User: What is the target, and where does the binder sit on it?

Model: The target is the alpha subunit of protocatechuate 3,4-dioxygenase from Mycobacterium ahvazicum, or possibly one domain of it. The binder, a nanobody, sits on a patch of loops, short strands and helices that mixes hydrophobic side chains with several arginines. All structures and binding effects here are computed predictions, not measurements.

User: These are the sequences, numbered sequentially rather than by an antibody scheme.

Target: MPCAAELVRDSDAGTIRLHGTVYDGDETPVPDALVELWQAGDGCTGWGRAATDSDGHYGFTTVLPQHPPFFALTVFARGLLDRLFTRAYLPGADPGTDPVLGAVDAERRATLLCVPESRKDYRFDIRLQGRRETVFLAYRGAGG

Starting nanobody: EVQLVESGGGLVQAGGSLRLSCVASGIILSGGPMAWYRQPPGNERDWVATIYRGTINYADSVKGRFTVSRDNAKNTLYLQMNSLEPEDTATYYCWDQAHMIWGQGTLVTVSS

Predicted structure:
Amino acid sequence: MPCAAELVRDSDAGTIRLHGTVYDGDETPVPDALVELWQAGDGCTGWGRAATDSDGHYGFTTVLPQHPPFFALTVFARGLLDRLFTRAYLPGADPGTDPVLGAVDAERRATLLCVPESRKDYRFDIRLQGRRETVFLAYRGAGG
Amino acid sequence: EVQLVESGGGLVQAGGSLRLSCVASGIILSGGPMAWYRQPPGNERDWVATIYRGTINYADSVKGRFTVSRDNAKNTLYLQMNSLEPEDTATYYCWDQAHMIWGQGTLVTVSS
Repeated sequence: MPCAAELVRDSDAGTIRLHGTVYDGDETPVPDALVELWQAGDGCTGWGRAATDSDGHYGFTTVLPQHPPFFALTVFARGLLDRLFTRAYLPGADPGTDPVLGAVDAERRATLLCVPESRKDYRFDIRLQGRRETVFLAYRGAGG
Repeated sequence: EVQLVESGGGLVQAGGSLRLSCVASGIILSGGPMAWYRQPPGNERDWVATIYRGTINYADSVKGRFTVSRDNAKNTLYLQMNSLEPEDTATYYCWDQAHMIWGQGTLVTVSS
């Protein structure tokens, strides 16, 4: 069966992991959430899907996005009325040149950045509620 | 008025040690992700190490030789560099993710 979270093969050059934990408003991991990823890149345009495991952890095997330097993420979870949209930017993203990042309040921009754990591993935790809530991009659809 | 200031760089012979400091002013370091990066001459900025939520991750090229620590009372992030090699020659930068700010950098030159 095809693996929806592996956008490239693990052995391909330039392969990286994007992973993290989805938390609810009480900092409790959320199992059975669904995270969808979209990215553009030279020679690779991809979508992926990953469900969180019993520890609330999701993961993708992919490549670094080049232009623009982010992964677009959509999150579905029990208790959400609609899906939530966010972006996981690479470290060093510049709010002065990215209009979406620039429009986010300065104190909340950091919730949109990956944290490198190696040259091939990036962590992006998603907090659905709370003081350190991940910034979600406005979309008020009638279900989608 | 918010800034990070690195210090401790200089010229050192291969095999030597240096300790870099990154002092924050205008902010209190909150325990969010912080990192050290380096930019070798003529090259792009390259990740060295990240400290986040009590975990420290290192690039393979520095693992075992470099140690990151944080002193919250002094509002300072440290990089202890041991067994330095000429390939470690670079300007070293501190990054604070919570405030999305870089330091000015401190030059480390390792001579053979």

How do they meet?

Model: The nanobody's Pro33 and Tyr52 rest against target Val115, its Trp47 covers target Pro116 to Ser118, and its Met100 lies among the target's Ala93, Pro95, Leu101, Arg109 and Leu113. Binder Thr50 and Gln97 hydrogen-bond to the target backbone, while binder Asp46 and Arg53 form salt bridges with target Arg119 and Asp125, respectively. This design is the first reference, and each round modifies the best design so far.

User: What do Pro33→Ala and Ala59→Val do?

Model: Together they are expected to enhance affinity. In CDR1, Ala33 keeps proline's contact with target Val115. In CDR2, Val59 leans on target Arg119, which alanine only grazed. The binder's Trp95 also settles against target Pro91 and Pro116, and its Arg53 is no longer close to target Arg123. Better packing and less repulsion may explain the gain, though neither substitution can be credited alone. Both enter the reference.

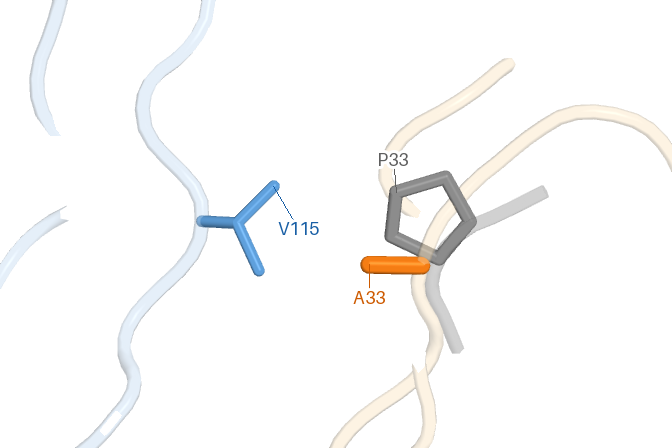
Pro33→Ala beside target Val115, with the old side chain gray, the new one orange and the target blue. Throughout, dashed lines are the polar contacts of just the one model drawn; a bond that most other predictions lack is treated as absent in the text.

User: What about Gly31→Ser with Val59→His?

Model: Predicted binding is essentially unchanged. Neither glycine nor serine at CDR1 position 31 makes a lasting target contact, and His59 lies against target Arg119 as valine does. The reference stays.

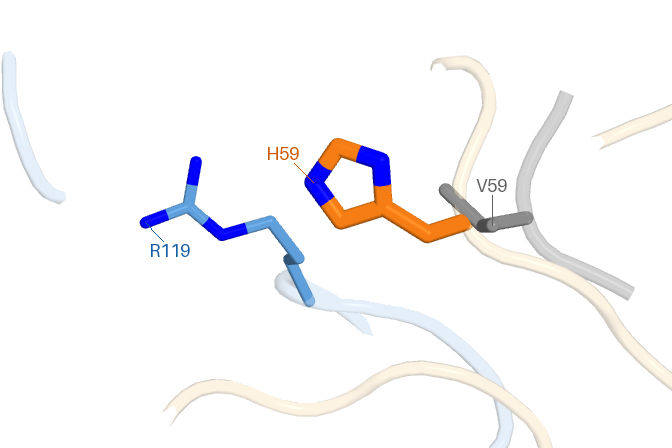
Val59→His beside target Arg119.

User: And Thr50→Tyr with Arg53→Pro?

Model: This variant is expected to be a much weaker binder, and it cannot be placed on the target with confidence. In the reference, Thr50 in CDR2 touches target Pro116 and hydrogen-bonds to its backbone, while Arg53 sits near the like charges of target Arg127 and Arg132. Tyrosine may be too bulky, or proline may distort the loop, but without a reliable pose these are guesses. Neither is kept.

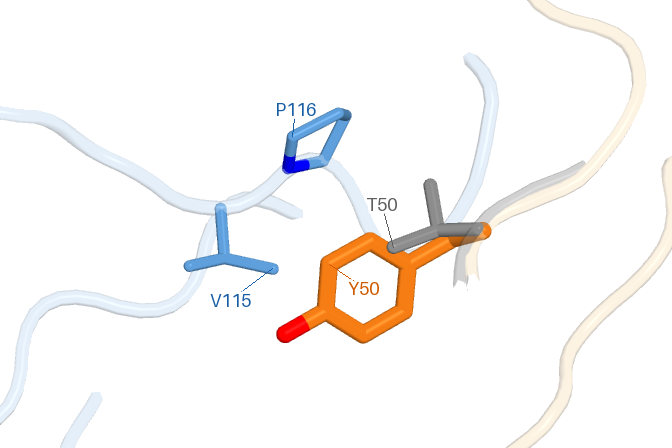
Thr50→Tyr laid onto the earlier design's pose, near target Val115 and Pro116.

User: How do Gly31→Arg and Thr50→Ala fare?

Model: The modelled interface deteriorates sharply, again with no trustworthy pose. Alanine lacks the hydroxyl that lets threonine reach the backbone of target Pro116. Arginine replaces a glycine that has no stable contact, adding bulk and positive charge near an arginine-rich surface. Either could be responsible, and both are dropped.

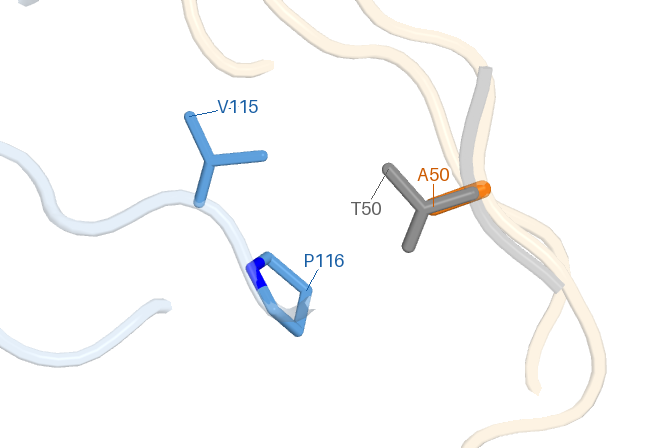
Thr50→Ala laid onto the earlier design's pose, near target Val115 and Pro116.

User: What does Ser30→Gly do?

Model: It makes no appreciable difference to predicted affinity. This CDR1 position has no persistent target contact with either residue. A hydrogen bond from binder Gln97 to the backbone of target Ala110 disappears, at no evident cost. Ser30 stays.

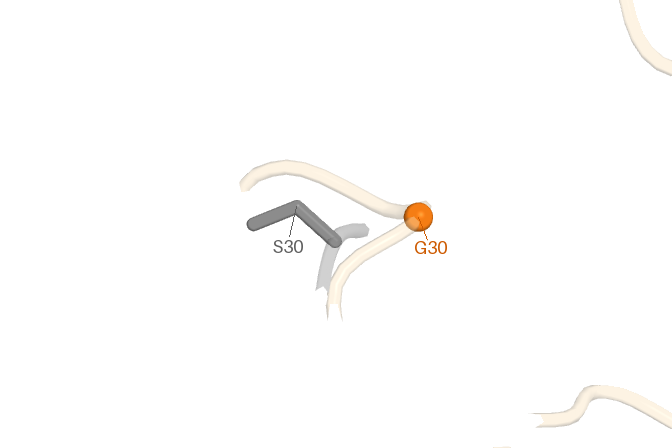
Ser30→Gly, with no target residue close enough to be drawn.

User: What happens with Thr55→Arg and Met100→Ile?

Model: The pair is predicted to improve binding. In CDR3, Ile100 retains methionine's contacts with target Pro95, Leu101, Arg109 and Leu113, but gives up Ala93. A branched, less flexible side chain may suit this largely hydrophobic patch. In CDR2, Arg55 replaces a threonine with no regular contact and approaches target Arg123, which would ordinarily be unfavorable. The contacts therefore do not readily explain the gain, and the two effects cannot be separated. Both are carried forward.

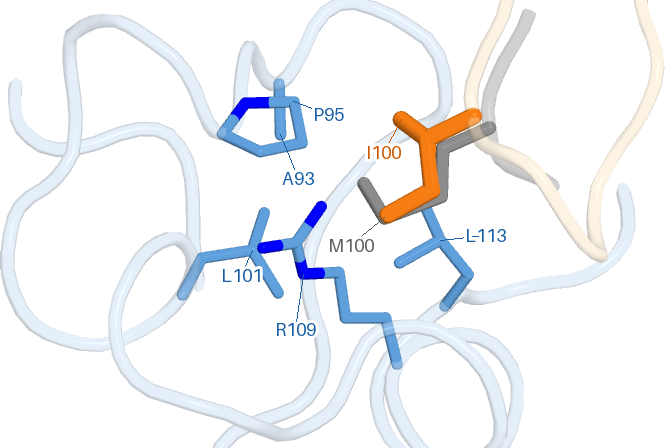
Met100→Ile among target Ala93, Pro95, Leu101, Arg109 and Leu113.

User: How about Arg53→Asp with Trp95→Tyr?

Model: These are expected to reduce affinity. Asp53 removes the like-charge encounter with target Arg127 but finds no steady partner. In CDR3, Trp95 lies against target Pro91 and Pro116 and hydrogen-bonds to the Pro91 backbone, whereas the smaller tyrosine only brushes target Gly92 and Leu113. Binder Thr50 loses its backbone hydrogen bond, and binder Gln97 trades one with target Ala110 for one with Cys114. Losing the indole's fit is a plausible cause, though it is not isolated. The reference stands.

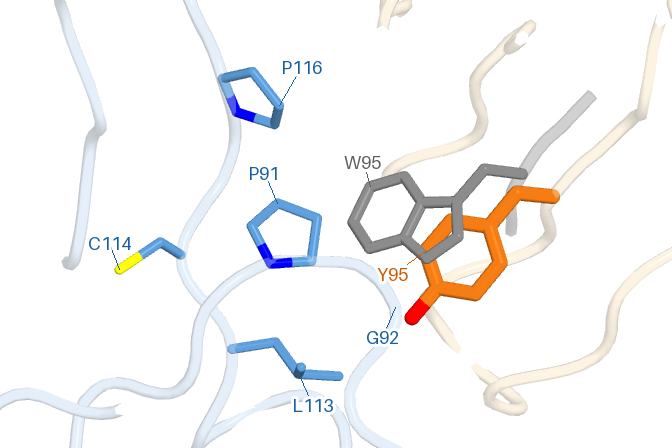
Trp95→Tyr near target Pro91, Gly92, Leu113, Cys114 and Pro116.

User: What does Gly32→Trp do?

Model: The modelled interface improves. Glycine at this CDR1 position makes no lasting contact, while tryptophan reaches target Ala110, Thr111 and Arg132. The backbone of binder Gly31 also gains a hydrogen bond to Arg132. The broad ring probably helps by covering unused surface, and aromatic rings generally pair well with arginine. Trp32 joins the reference.

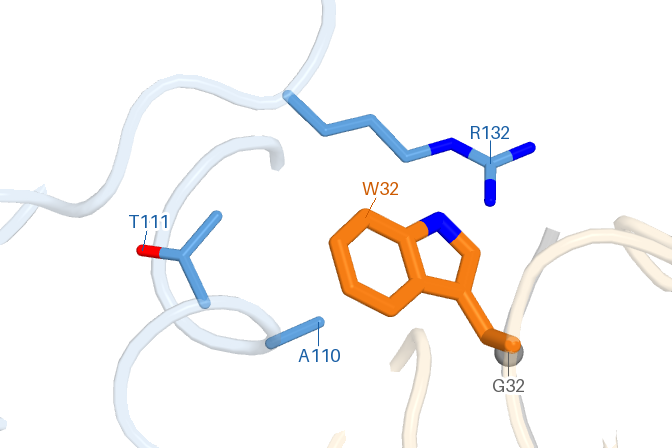
Gly32→Trp beside target Ala110, Thr111 and Arg132.

User: And Ala98→Gly with His99→Tyr?

Model: Expected affinity stays about level. In CDR3, position 98 only skims target Ala106 and Ala110 either way, and neither residue at 99 engages the target consistently. The backbone of binder Ser30 gains a hydrogen bond to target Arg132, while binder Trp102 loses contact with target Pro91. Neither substitution is adopted.

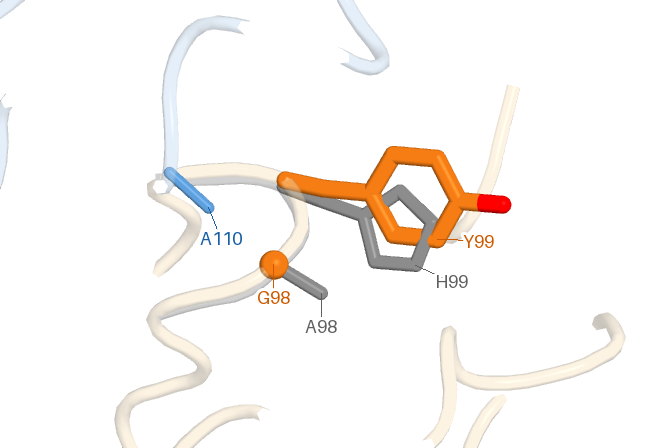
Ala98→Gly and His99→Tyr near target Ala110.

User: What about Thr50→Leu?

Model: It is predicted to impair binding severely. Leucine touches target Val115 and Pro116 but cannot make threonine's hydrogen bond to the Pro116 backbone. The tyrosine and alanine variants also fared badly, although each carried another substitution. Together they suggest that this position needs a small side chain with a well-placed hydroxyl, which hydrophobic contact does not replace. Thr50 stays.

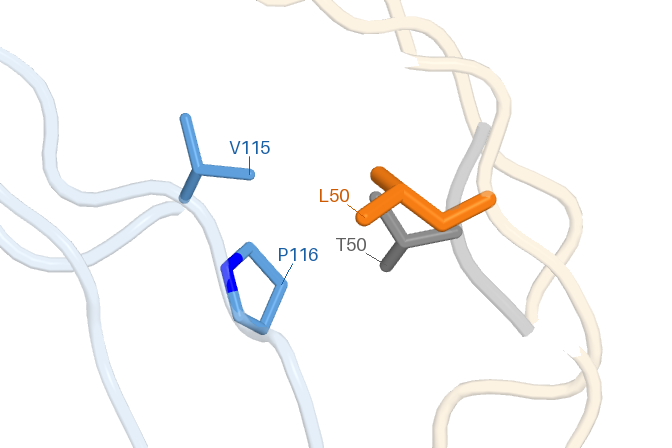
Thr50→Leu beside target Val115 and Pro116.

User: What does Ala98→Gly do alone?

Model: The modelled interface is about as good as before. Glycine, like alanine, has only glancing contact with target Ala106 and Ala110, so the methyl group seems to matter little. Binder Tyr52 picks up a contact with target Arg123, without clear benefit. The reference is unchanged.

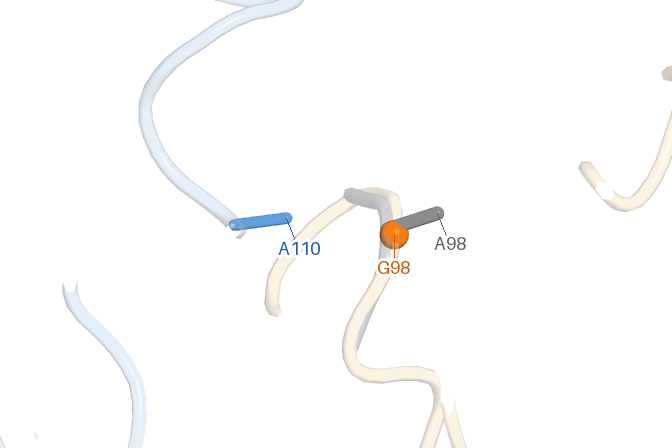
Ala98→Gly near target Ala110.

User: How do Gly31→Leu and Ala33→Gln fare?

Model: A far weaker binder is expected. Leu31 loses glycine's backbone hydrogen bond to target Arg132, and Gln33 leaves target Val115 to merely graze Ala110. Binder Trp32 comes away from target Ala110 and Thr111, and binder Trp95 loses its hydrogen bond to target Pro91. New contacts from binder Thr50 and Tyr52 do not compensate. Larger neighbors may dislodge Trp32, though the blame cannot be divided. Both are discarded.

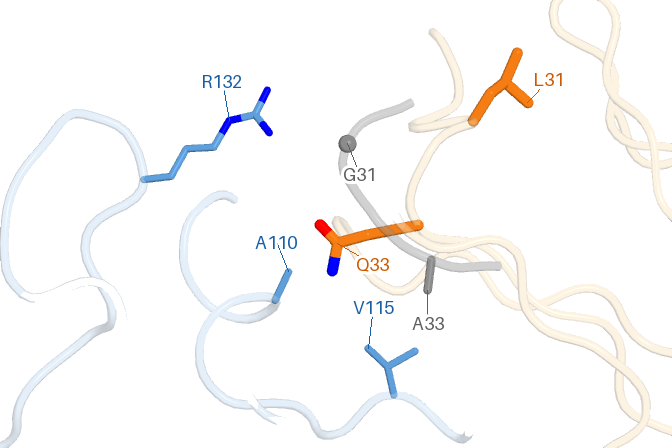
Ala33→Gln and Gly31→Leu near target Ala110, Val115 and Arg132.

User: And His99→Tyr by itself?

Model: No real change in binding is predicted. Neither ring holds a contact with the target, which probably explains the indifference. His99 is retained.

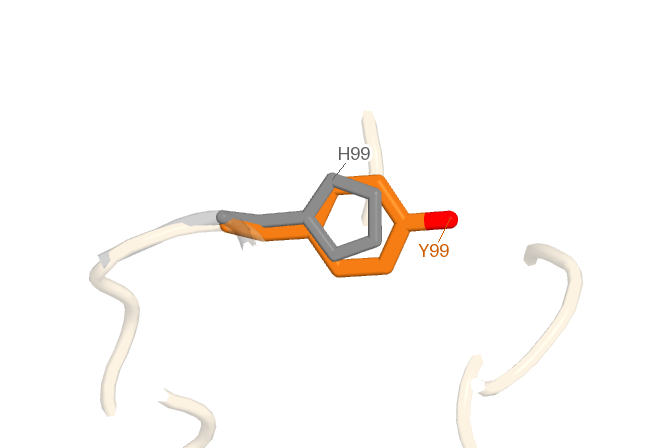
His99→Tyr, with no target residue close enough to be drawn.

User: What happens with Gly31→Trp and Gln97→Trp?

Model: They are expected to reduce affinity greatly. Trp31 touches target Arg132 but forfeits the backbone hydrogen bond to it. In CDR3, Gln97 hydrogen-bonds to the backbones of target Ala110 and Leu113; Trp97 instead bonds to the Cys114 backbone and spreads over target Pro91 and Leu113 to Pro116. Binder Tyr52 gains a hydrogen bond to target Asp125, but binder Trp95 loses its hold on target Pro91 and Leu113. The new ring at 97 may compete with Trp95 for space, though Trp31 could also contribute. Neither is kept.

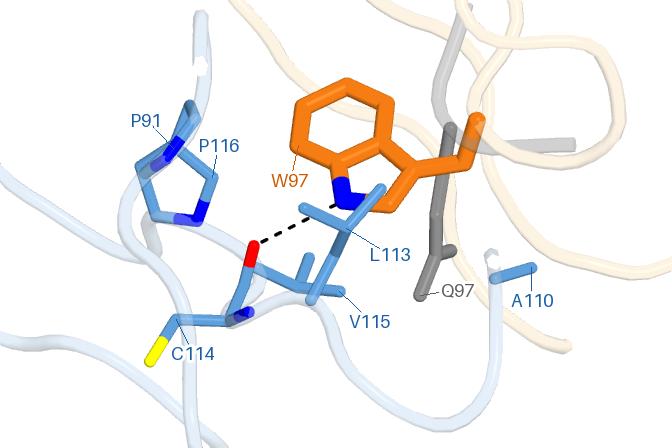
Gln97→Trp near target Pro91, Ala110 and Leu113 to Pro116.

User: What about Ala33→Lys with Ala98→Gly?

Model: Predicted binding is greatly impaired, and no reliable pose emerges. Since Ala98→Gly is neutral alone, lysine is the likely cause. Ala33 sits against target Val115, where a long, charged side chain would plausibly fit badly, as the glutamine variant also hints. The reference stays.

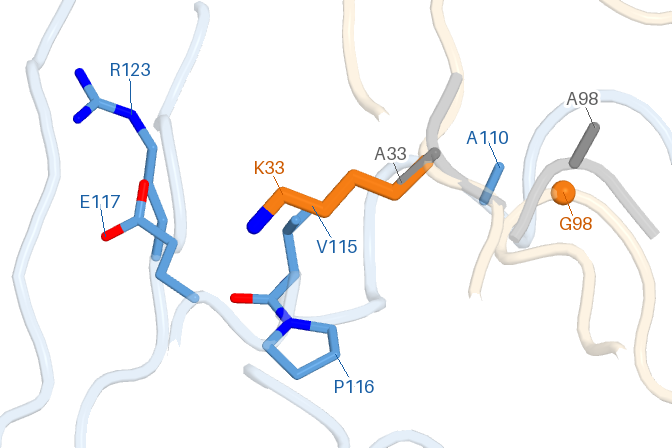
Ala33→Lys and Ala98→Gly laid onto the earlier design's pose, near target Ala110, Val115, Pro116, Glu117 and Arg123.

User: Which design is best overall?

Model: The one carrying Gly32→Trp, Pro33→Ala, Thr55→Arg, Ala59→Val and Met100→Ile. It is expected to be a much stronger binder than the start, with a confidently modelled interface.

Its sequence is: EVQLVESGGGLVQAGGSLRLSCVASGIILSGWAMAWYRQPPGNERDWVATIYRGRINYVDSVKGRFTVSRDNAKNTLYLQMNSLEPEDTATYYCWDQAHIIWGQGTLVTVSS

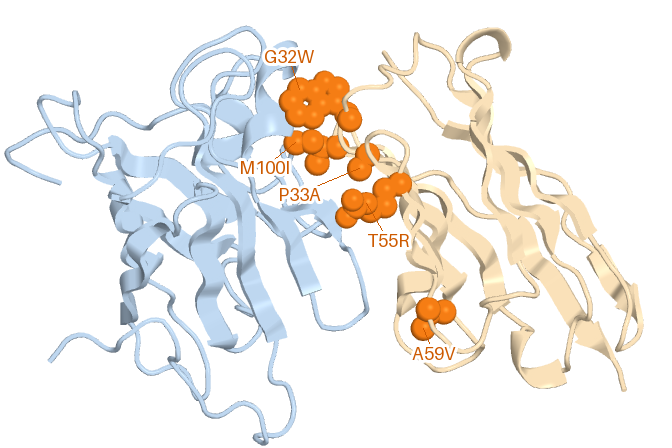
The final complex, with the target pale blue, the binder pale orange and the side chains that differ from the start as orange spheres.

User: So what does this target want from a binder?

Model: The predictions favor hydrogen bonds to the target's exposed backbone, surrounded by well-fitted hydrophobic groups. Binder Thr50 bonds to target Pro116, Trp95 to Pro91, and Gln97 to Ala110 and Leu113. The binder's Trp32 covers target Ala110, Thr111 and Arg132, its compact Ala33 and aromatic Tyr52 meet target Val115, and its Ile100 occupies the patch around target Leu101.

In the framework, Trp47 and Trp102 rest on target Pro116 and Pro91, respectively, and Asp46 pairs with target Arg119, though none was varied. Binder Arg53 ends up paired with target Glu27, despite remaining near Arg127. Binder positions 30, 59, 98 and 99 appear tolerant of the substitutions tried.

The predictions argue against replacing Thr50 or putting long side chains at 33. Less certainly, because the evidence comes from paired substitutions, they disfavor bulk at 31 or 97 and a smaller ring at 95. Added contact does not seem to help when it displaces these anchors.